# Exploring a minibinder's interface with HypA

The starting design is a 69-residue minibinder that rests mainly through helices 1 and 4 on hydrogenase maturation factor HypA from Chloroflexota. All structures and binding outcomes here are computed, not measured.

Target: MHELGITENIVNIALDKAKEVQASKITKINLVIGELSGFVPDCIQFYFDFLSKDSIAEGASLHFELAPAQFRCRSCSTVFCPQNTIWTCPKCQSQSVEIAGGRELYIESIEAK

Starting design: NPKGAQYNEAEVMEMIIDIQGKSPDEIKEYFKEHGLSEEQQERALEILENADGLTPIEFVKAMMKVFNQ

In silico complex, binder last:
Amino acid sequence: MHELGITENIVNIALDKAKEVQASKITKINLVIGELSGFVPDCIQFYFDFLSKDSIAEGASLHFELAPAQFRCRSCSTVFCPQNTIWTCPKCQSQSVEIAGGRELYIESIEAK
Amino acid sequence: NPKGAQYNEAEVMEMIIDIQGKSPDEIKEYFKEHGLSEEQQERALEILENADGLTPIEFVKAMMKVFNQ
């Protein structure tokens, strides 16, 4: 169950970081989520509300920042973002590309008091 | 392609990369090999031919919707 497990990891990491700085409350968690991750922010929010109950993370604001899809040219290693529906390297014009970004899900920062 | 399988955005994007530069007949054979029905193949080709104006992620999601029917 991928959203449940990922959200559990997010809660545990946030709590561990808050404990390291002896915070009494987590107020915000800033998350980066990739366009190609397959994770749905509303599902993460749902599991977060459940998993954070009775902890200092309860009621914290989740903010989701989108990480765009990226390609790498297999011919020249140029990393680029697709701009249209024909995916060619802007440097060498090769169509031989691979996905290089957009699958991320991680905590960028937390805000705590 | 077992019934009930769902393609995610990254898988669809990889399939789109794989078909770049192929003729329509080659693309239909590629889709057939991936278990798409004749109707899905026709809809996918229509999106490919009329993709002008779509953003990359809109394009991927349109194709994903067809593939996951």

Binder helix 1 lies across target Leu36, Phe71, Trp87, Val97 and Ile99, with a salt bridge to target Arg103. Helix 4 meets target Glu35 and the loop spanning Pro82 to Trp87, which binder loop residues Gln20 and Ala51 also touch. Each variant mutates the working design, the best binder so far.

## 1. Pro56Asp

Would swapping in Pro56Asp be an upgrade for binding?

Prediction: No, a large downgrade. In helix 4, proline rests against target Pro82, Gln83 and Asn84. With aspartate, no reliable pose emerges, perhaps because burying a charge here is costly.

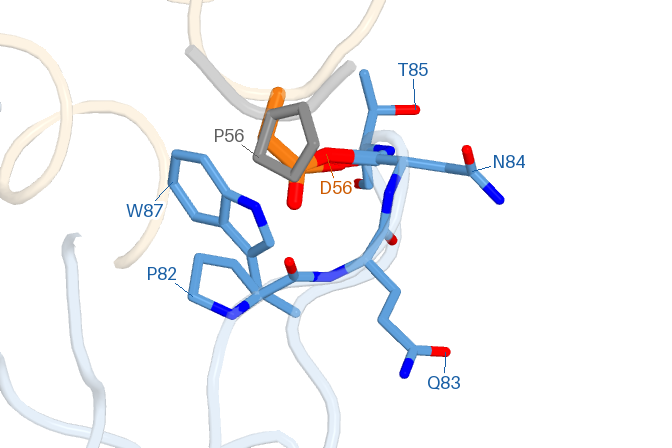
Pro56Asp (old side chain gray, new orange) with target Pro82, Gln83 and Asn84 in blue. Only one of the repeated predictions is pictured each time, with dashes for its possible hydrogen bonds; the text follows the consensus of the predictions, so the two can differ.

## 2. Pro56Trp

Does Pro56Trp reduce the binder's hold?

Prediction: No, the hold becomes firmer. Tryptophan trades target Gln83 for Glu35, Leu36 and Ala69. Its broad ring may compensate for binder Met13 leaving target Ile99 and binder Ile57 leaving target Glu35. Pro56Trp joins the working design.

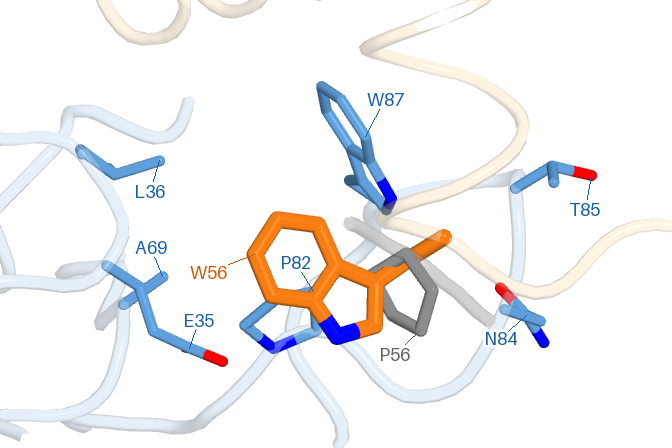
Pro56Trp with target Glu35, Leu36, Ala69 and Pro82.

## 3. Gln20Ser

Which binds more tightly, Gln20Ser or the working design?

Prediction: The working design, by far. Glutamine lies against target Trp87 and hydrogen-bonds to its backbone. Serine may be too short to do either, and the variant's placement is uncertain.

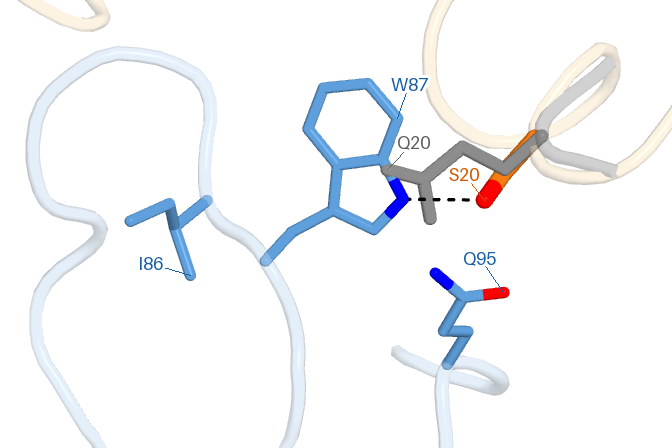
Gln20Ser with target Ile86, Trp87 and Gln95.

## 4. Leu54Lys

True or false: Leu54Lys would outperform the working design.

Prediction: False, it would badly underperform. Either loop residue only grazes target Thr85, but binder Phe59 loses target Trp87, suggesting an indirect effect.

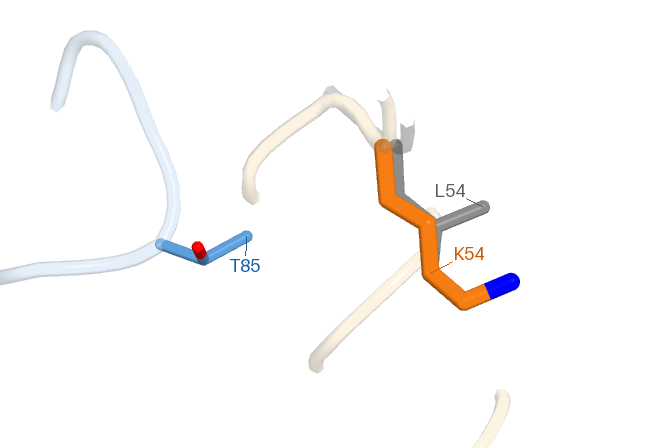
Leu54Lys with target Thr85.

## 5. Phe59Trp

Suppose Phe59Trp goes in. Is that an upgrade?

Prediction: No, more of a wash. Both rings reach from helix 4 to target Thr85 and Trp87. Binder Met13 and Trp56 gain contacts while binder Gln20 loses target Trp87, possibly cancelling out. Phe59 stays.

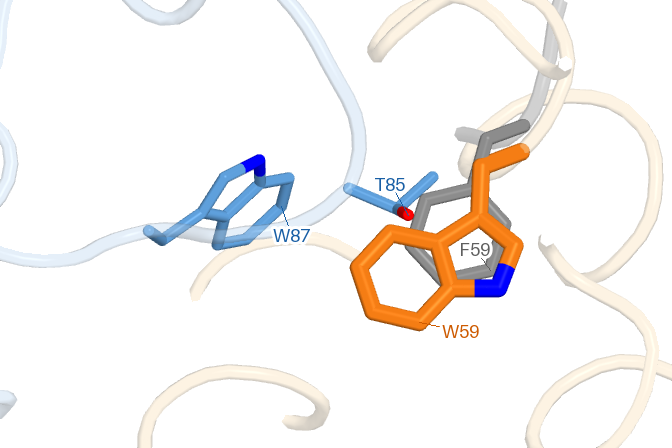
Phe59Trp with target Thr85 and Trp87.

## 6. Glu9Ile/Phe59Val

Does Glu9Ile/Phe59Val loosen the hold?

Prediction: Yes, greatly. Isoleucine in helix 1 keeps target Leu36, but valine loses target Trp87 and merely brushes target Thr85, which binder Ala51 also leaves. The missing ring is a plausible cause, though neither mutation is tested alone.

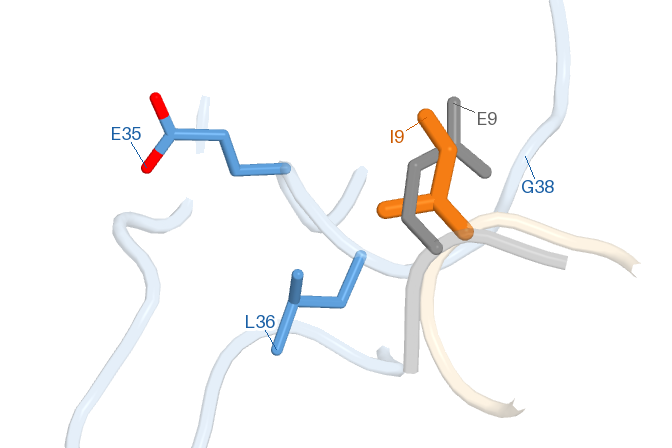
Glu9Ile with target Glu35, Leu36 and Gly38.

## 7. Met13Gln

Compare Met13Gln with the working design: which binds more tightly?

Prediction: The working design, by a wide margin. Methionine in helix 1 nestles among target Leu36, Phe71 and Trp87. A polar amide probably suits this greasy patch poorly, and no dependable pose results.

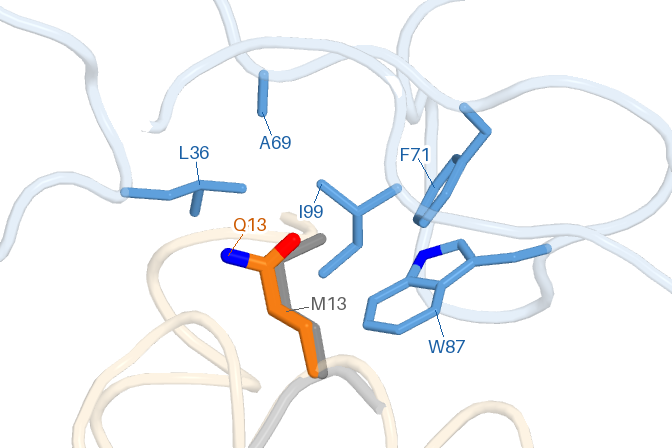
Met13Gln, overlaid on the earlier pose, with target Leu36, Phe71 and Trp87.

## 8. Ala51Ile

True or false: Ala51Ile would beat the working design.

Prediction: False, it would fall far behind. Contact with target Thr85 persists, but the bulk seems to shift the interface. Despite new contacts with target Gly38 and Ile99, binder Met13 loses target Leu36, and target Trp87 loses binder Ile17's packing and binder Gln20's hydrogen bond.

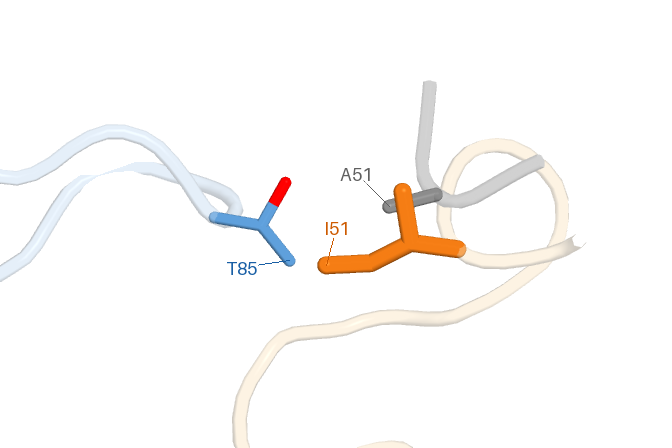
Ala51Ile with target Thr85.

## 9. Glu9Leu

Would Glu9Leu be an upgrade for binding?

Prediction: Yes, an upgrade. Both residues touch target Leu36, so the contacts alone don't explain it; leucine may better match that nonpolar neighbour. The working design now carries Glu9Leu/Pro56Trp.

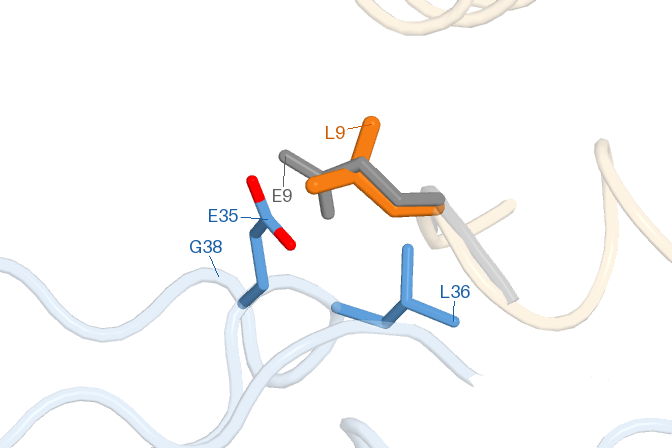
Glu9Leu with target Glu35, Leu36 and Gly38.

## 10. Glu14Phe

Does Glu14Phe weaken the binder's grip?

Prediction: Yes, sharply. Glutamate in helix 1 leans on target Ile99 and forms the salt bridge with target Arg103. Uncharged phenylalanine cannot replace that bridge and scarcely reaches Ile99, likely explaining the drop. Binder Trp56 also loses target Asn84.

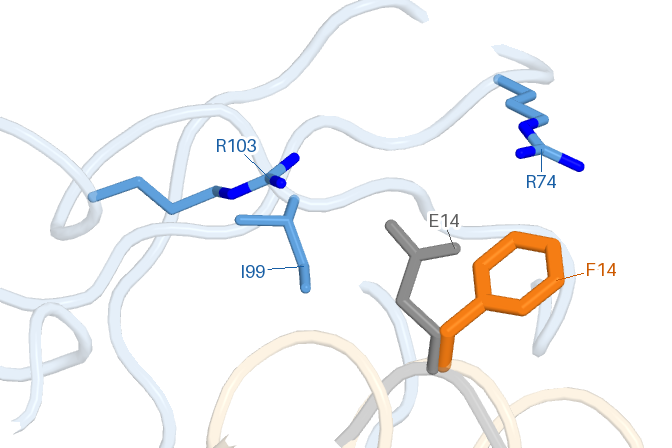
Glu14Phe with target Ile99 and Arg103.

## 11. Ile16Leu/Trp56Pro

Which binds more tightly, Ile16Leu/Trp56Pro or the working design?

Prediction: The variant. Leucine in helix 1 meets target Trp87, as isoleucine does. Proline gives up target Glu35, Leu36 and Ala69 but regains Gln83, while binder Ile57 recovers target Glu35. Neither mutation can take sole credit, and both are carried forward.

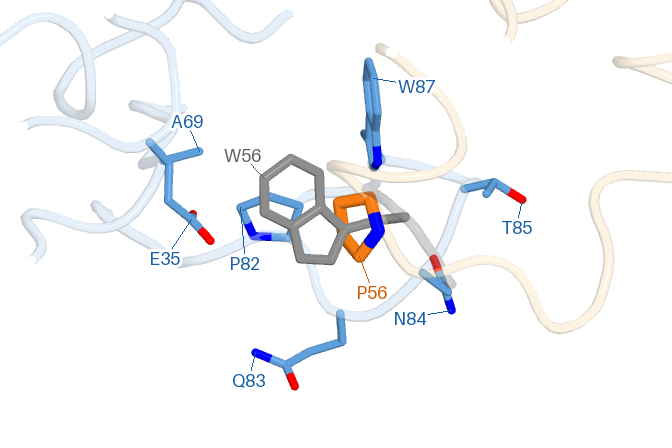
Trp56Pro with target Glu35, Pro82, Gln83 and Asn84.

## 12. Pro56Ser/Phe59Ser

True or false: Pro56Ser/Phe59Ser would outperform the working design.

Prediction: False, it would do far worse. Binder Ser56 adds hydrogen bonds to target Asn84 and Trp87, but binder Ser59 loses target Trp87 and hardly reaches Thr85. The new bonds apparently cannot replace the lost packing.

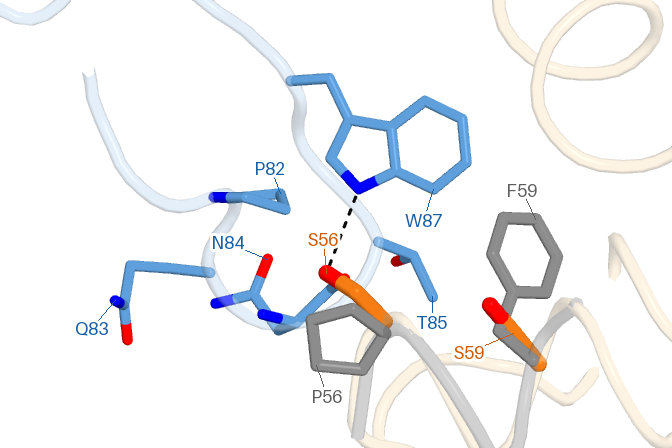
Pro56Ser/Phe59Ser with target Asn84, Thr85 and Trp87.

## 13. Ala51Ser/Phe59Leu

Suppose Ala51Ser/Phe59Leu goes in. Is that an upgrade?

Prediction: No, a downgrade. Both positions keep target Thr85, but leucine lacks phenylalanine's contact with target Trp87, which binder Val60 also loses. Binder Met13 gains target Ala69.

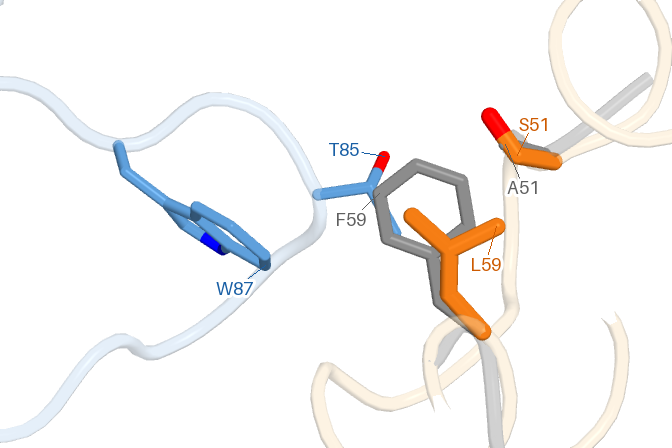
Ala51Ser/Phe59Leu with target Thr85 and Trp87.

## 14. Phe59Leu

Does Phe59Leu alone reduce the hold?

Prediction: Yes, the hold is reduced. The same contacts change without Ala51Ser, so Phe59Leu suffices for a loss. Reaching target Trp87 from here seems to require an aromatic ring.

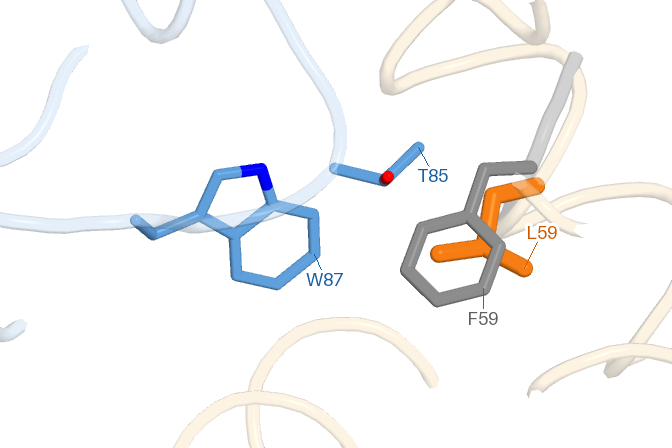
Phe59Leu with target Thr85 and Trp87.

## 15. Glu11Asp

Compare Glu11Asp with the working design: which binds more tightly?

Prediction: Neither; they look equivalent. At this helix 1 position, neither acidic side chain makes lasting contact with the target. Glu11 stays.

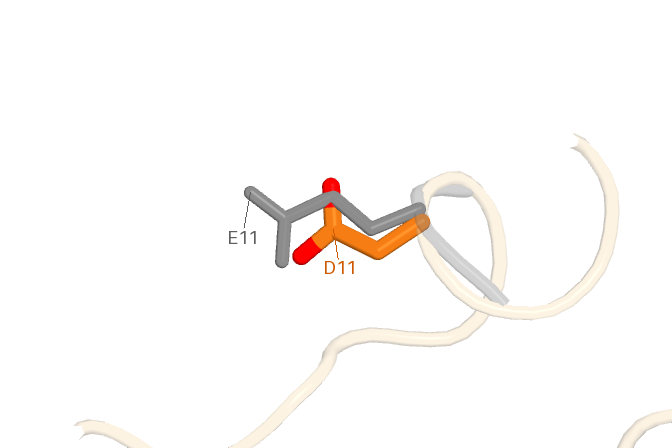
Glu11Asp, with no target residue near enough to draw.

## 16. Ile17Ala

True or false: Ile17Ala would beat the working design.

Prediction: False, they would roughly tie. Alanine in helix 1 keeps target Phe71 and Trp87 but loses Val97. Binder Met13 picks up target Ala69 and Pro82, perhaps compensating. Ile17 stays.

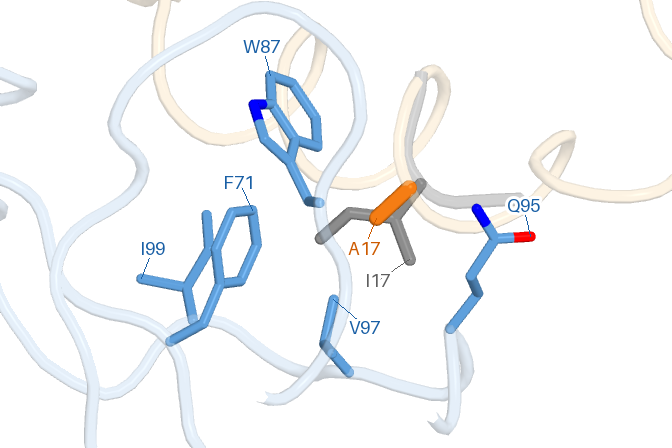
Ile17Ala with target Phe71, Trp87 and Val97.

## 17. Gln20Leu/Ile57Gln

Would swapping in Gln20Leu/Ile57Gln be an upgrade?

Prediction: No, a large downgrade. Leucine's side chain cannot make glutamine's hydrogen bonds, now to the backbones of target Trp87 and Gln95. In helix 4, the isoleucine against target Glu35 gives way to a polar residue. No convincing pose emerges, and either mutation could be responsible.

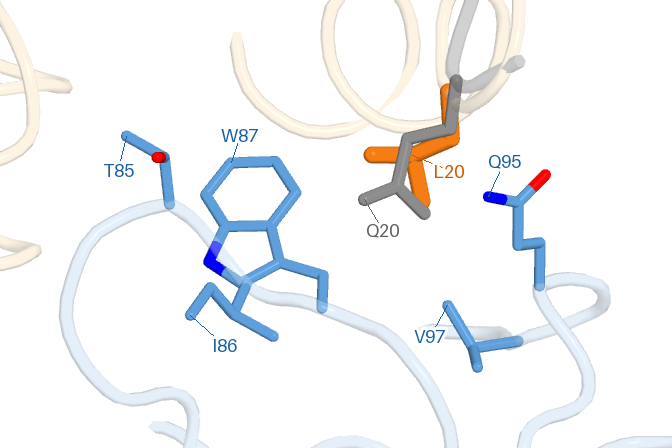
Gln20Leu with target Trp87 and Gln95.

## 18. Gln20Arg

Does Gln20Arg loosen the hold?

Prediction: Yes, greatly. Arginine retains the contacts with target Trp87 and hydrogen-bonds to the backbone of target Ile86, but loses target Gln95. Glutamine's length and neutrality may fit better, though the contacts hardly explain so large a drop.

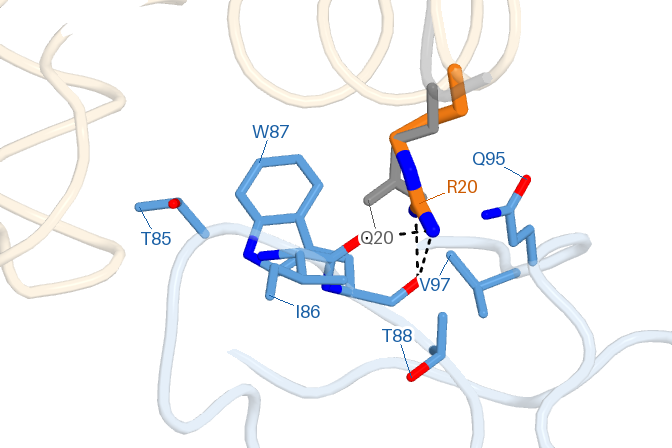
Gln20Arg with target Ile86, Trp87 and Gln95.

## What HypA wants from a binder

The best design carries Glu9Leu/Ile16Leu, with position 56 back at proline. It has a confidently modelled interface and is predicted to bind far better than the start.

Final design: NPKGAQYNLAEVMEMLIDIQGKSPDEIKEYFKEHGLSEEQQERALEILENADGLTPIEFVKAMMKVFNQ

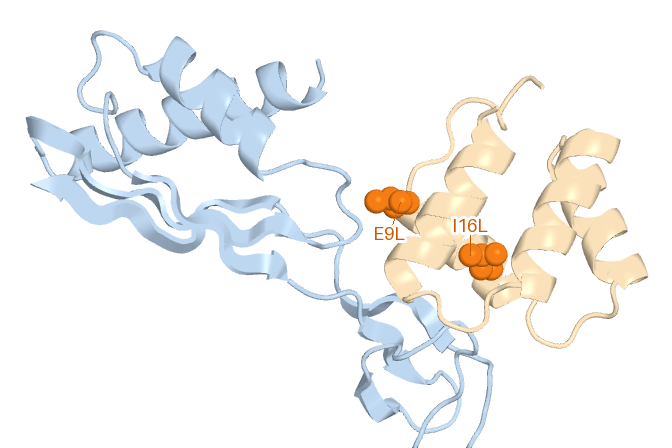
The final complex, target pale blue and binder pale orange, with Glu9Leu/Ile16Leu as orange spheres.

The predictions favor surrounding target Trp87 with nonpolar side chains at binder positions 13, 16, 17, 59 and 60. Methionine suits 13, leucine is favored at 16 (tested only alongside Trp56Pro), and 59 prefers an aromatic ring, while 17 tolerates alanine. Elsewhere on the binder, they favor leucine at 9, a small residue at 51, and proline or tryptophan at 56. The preferred polar anchors are binder Glu14, paired with target Arg103, and binder Gln20, bonded to the target's backbone.

The predictions argue against replacing either anchor, making position 13 polar, shrinking 59, adding bulk at 51, or introducing lysine at 54 or aspartate at 56.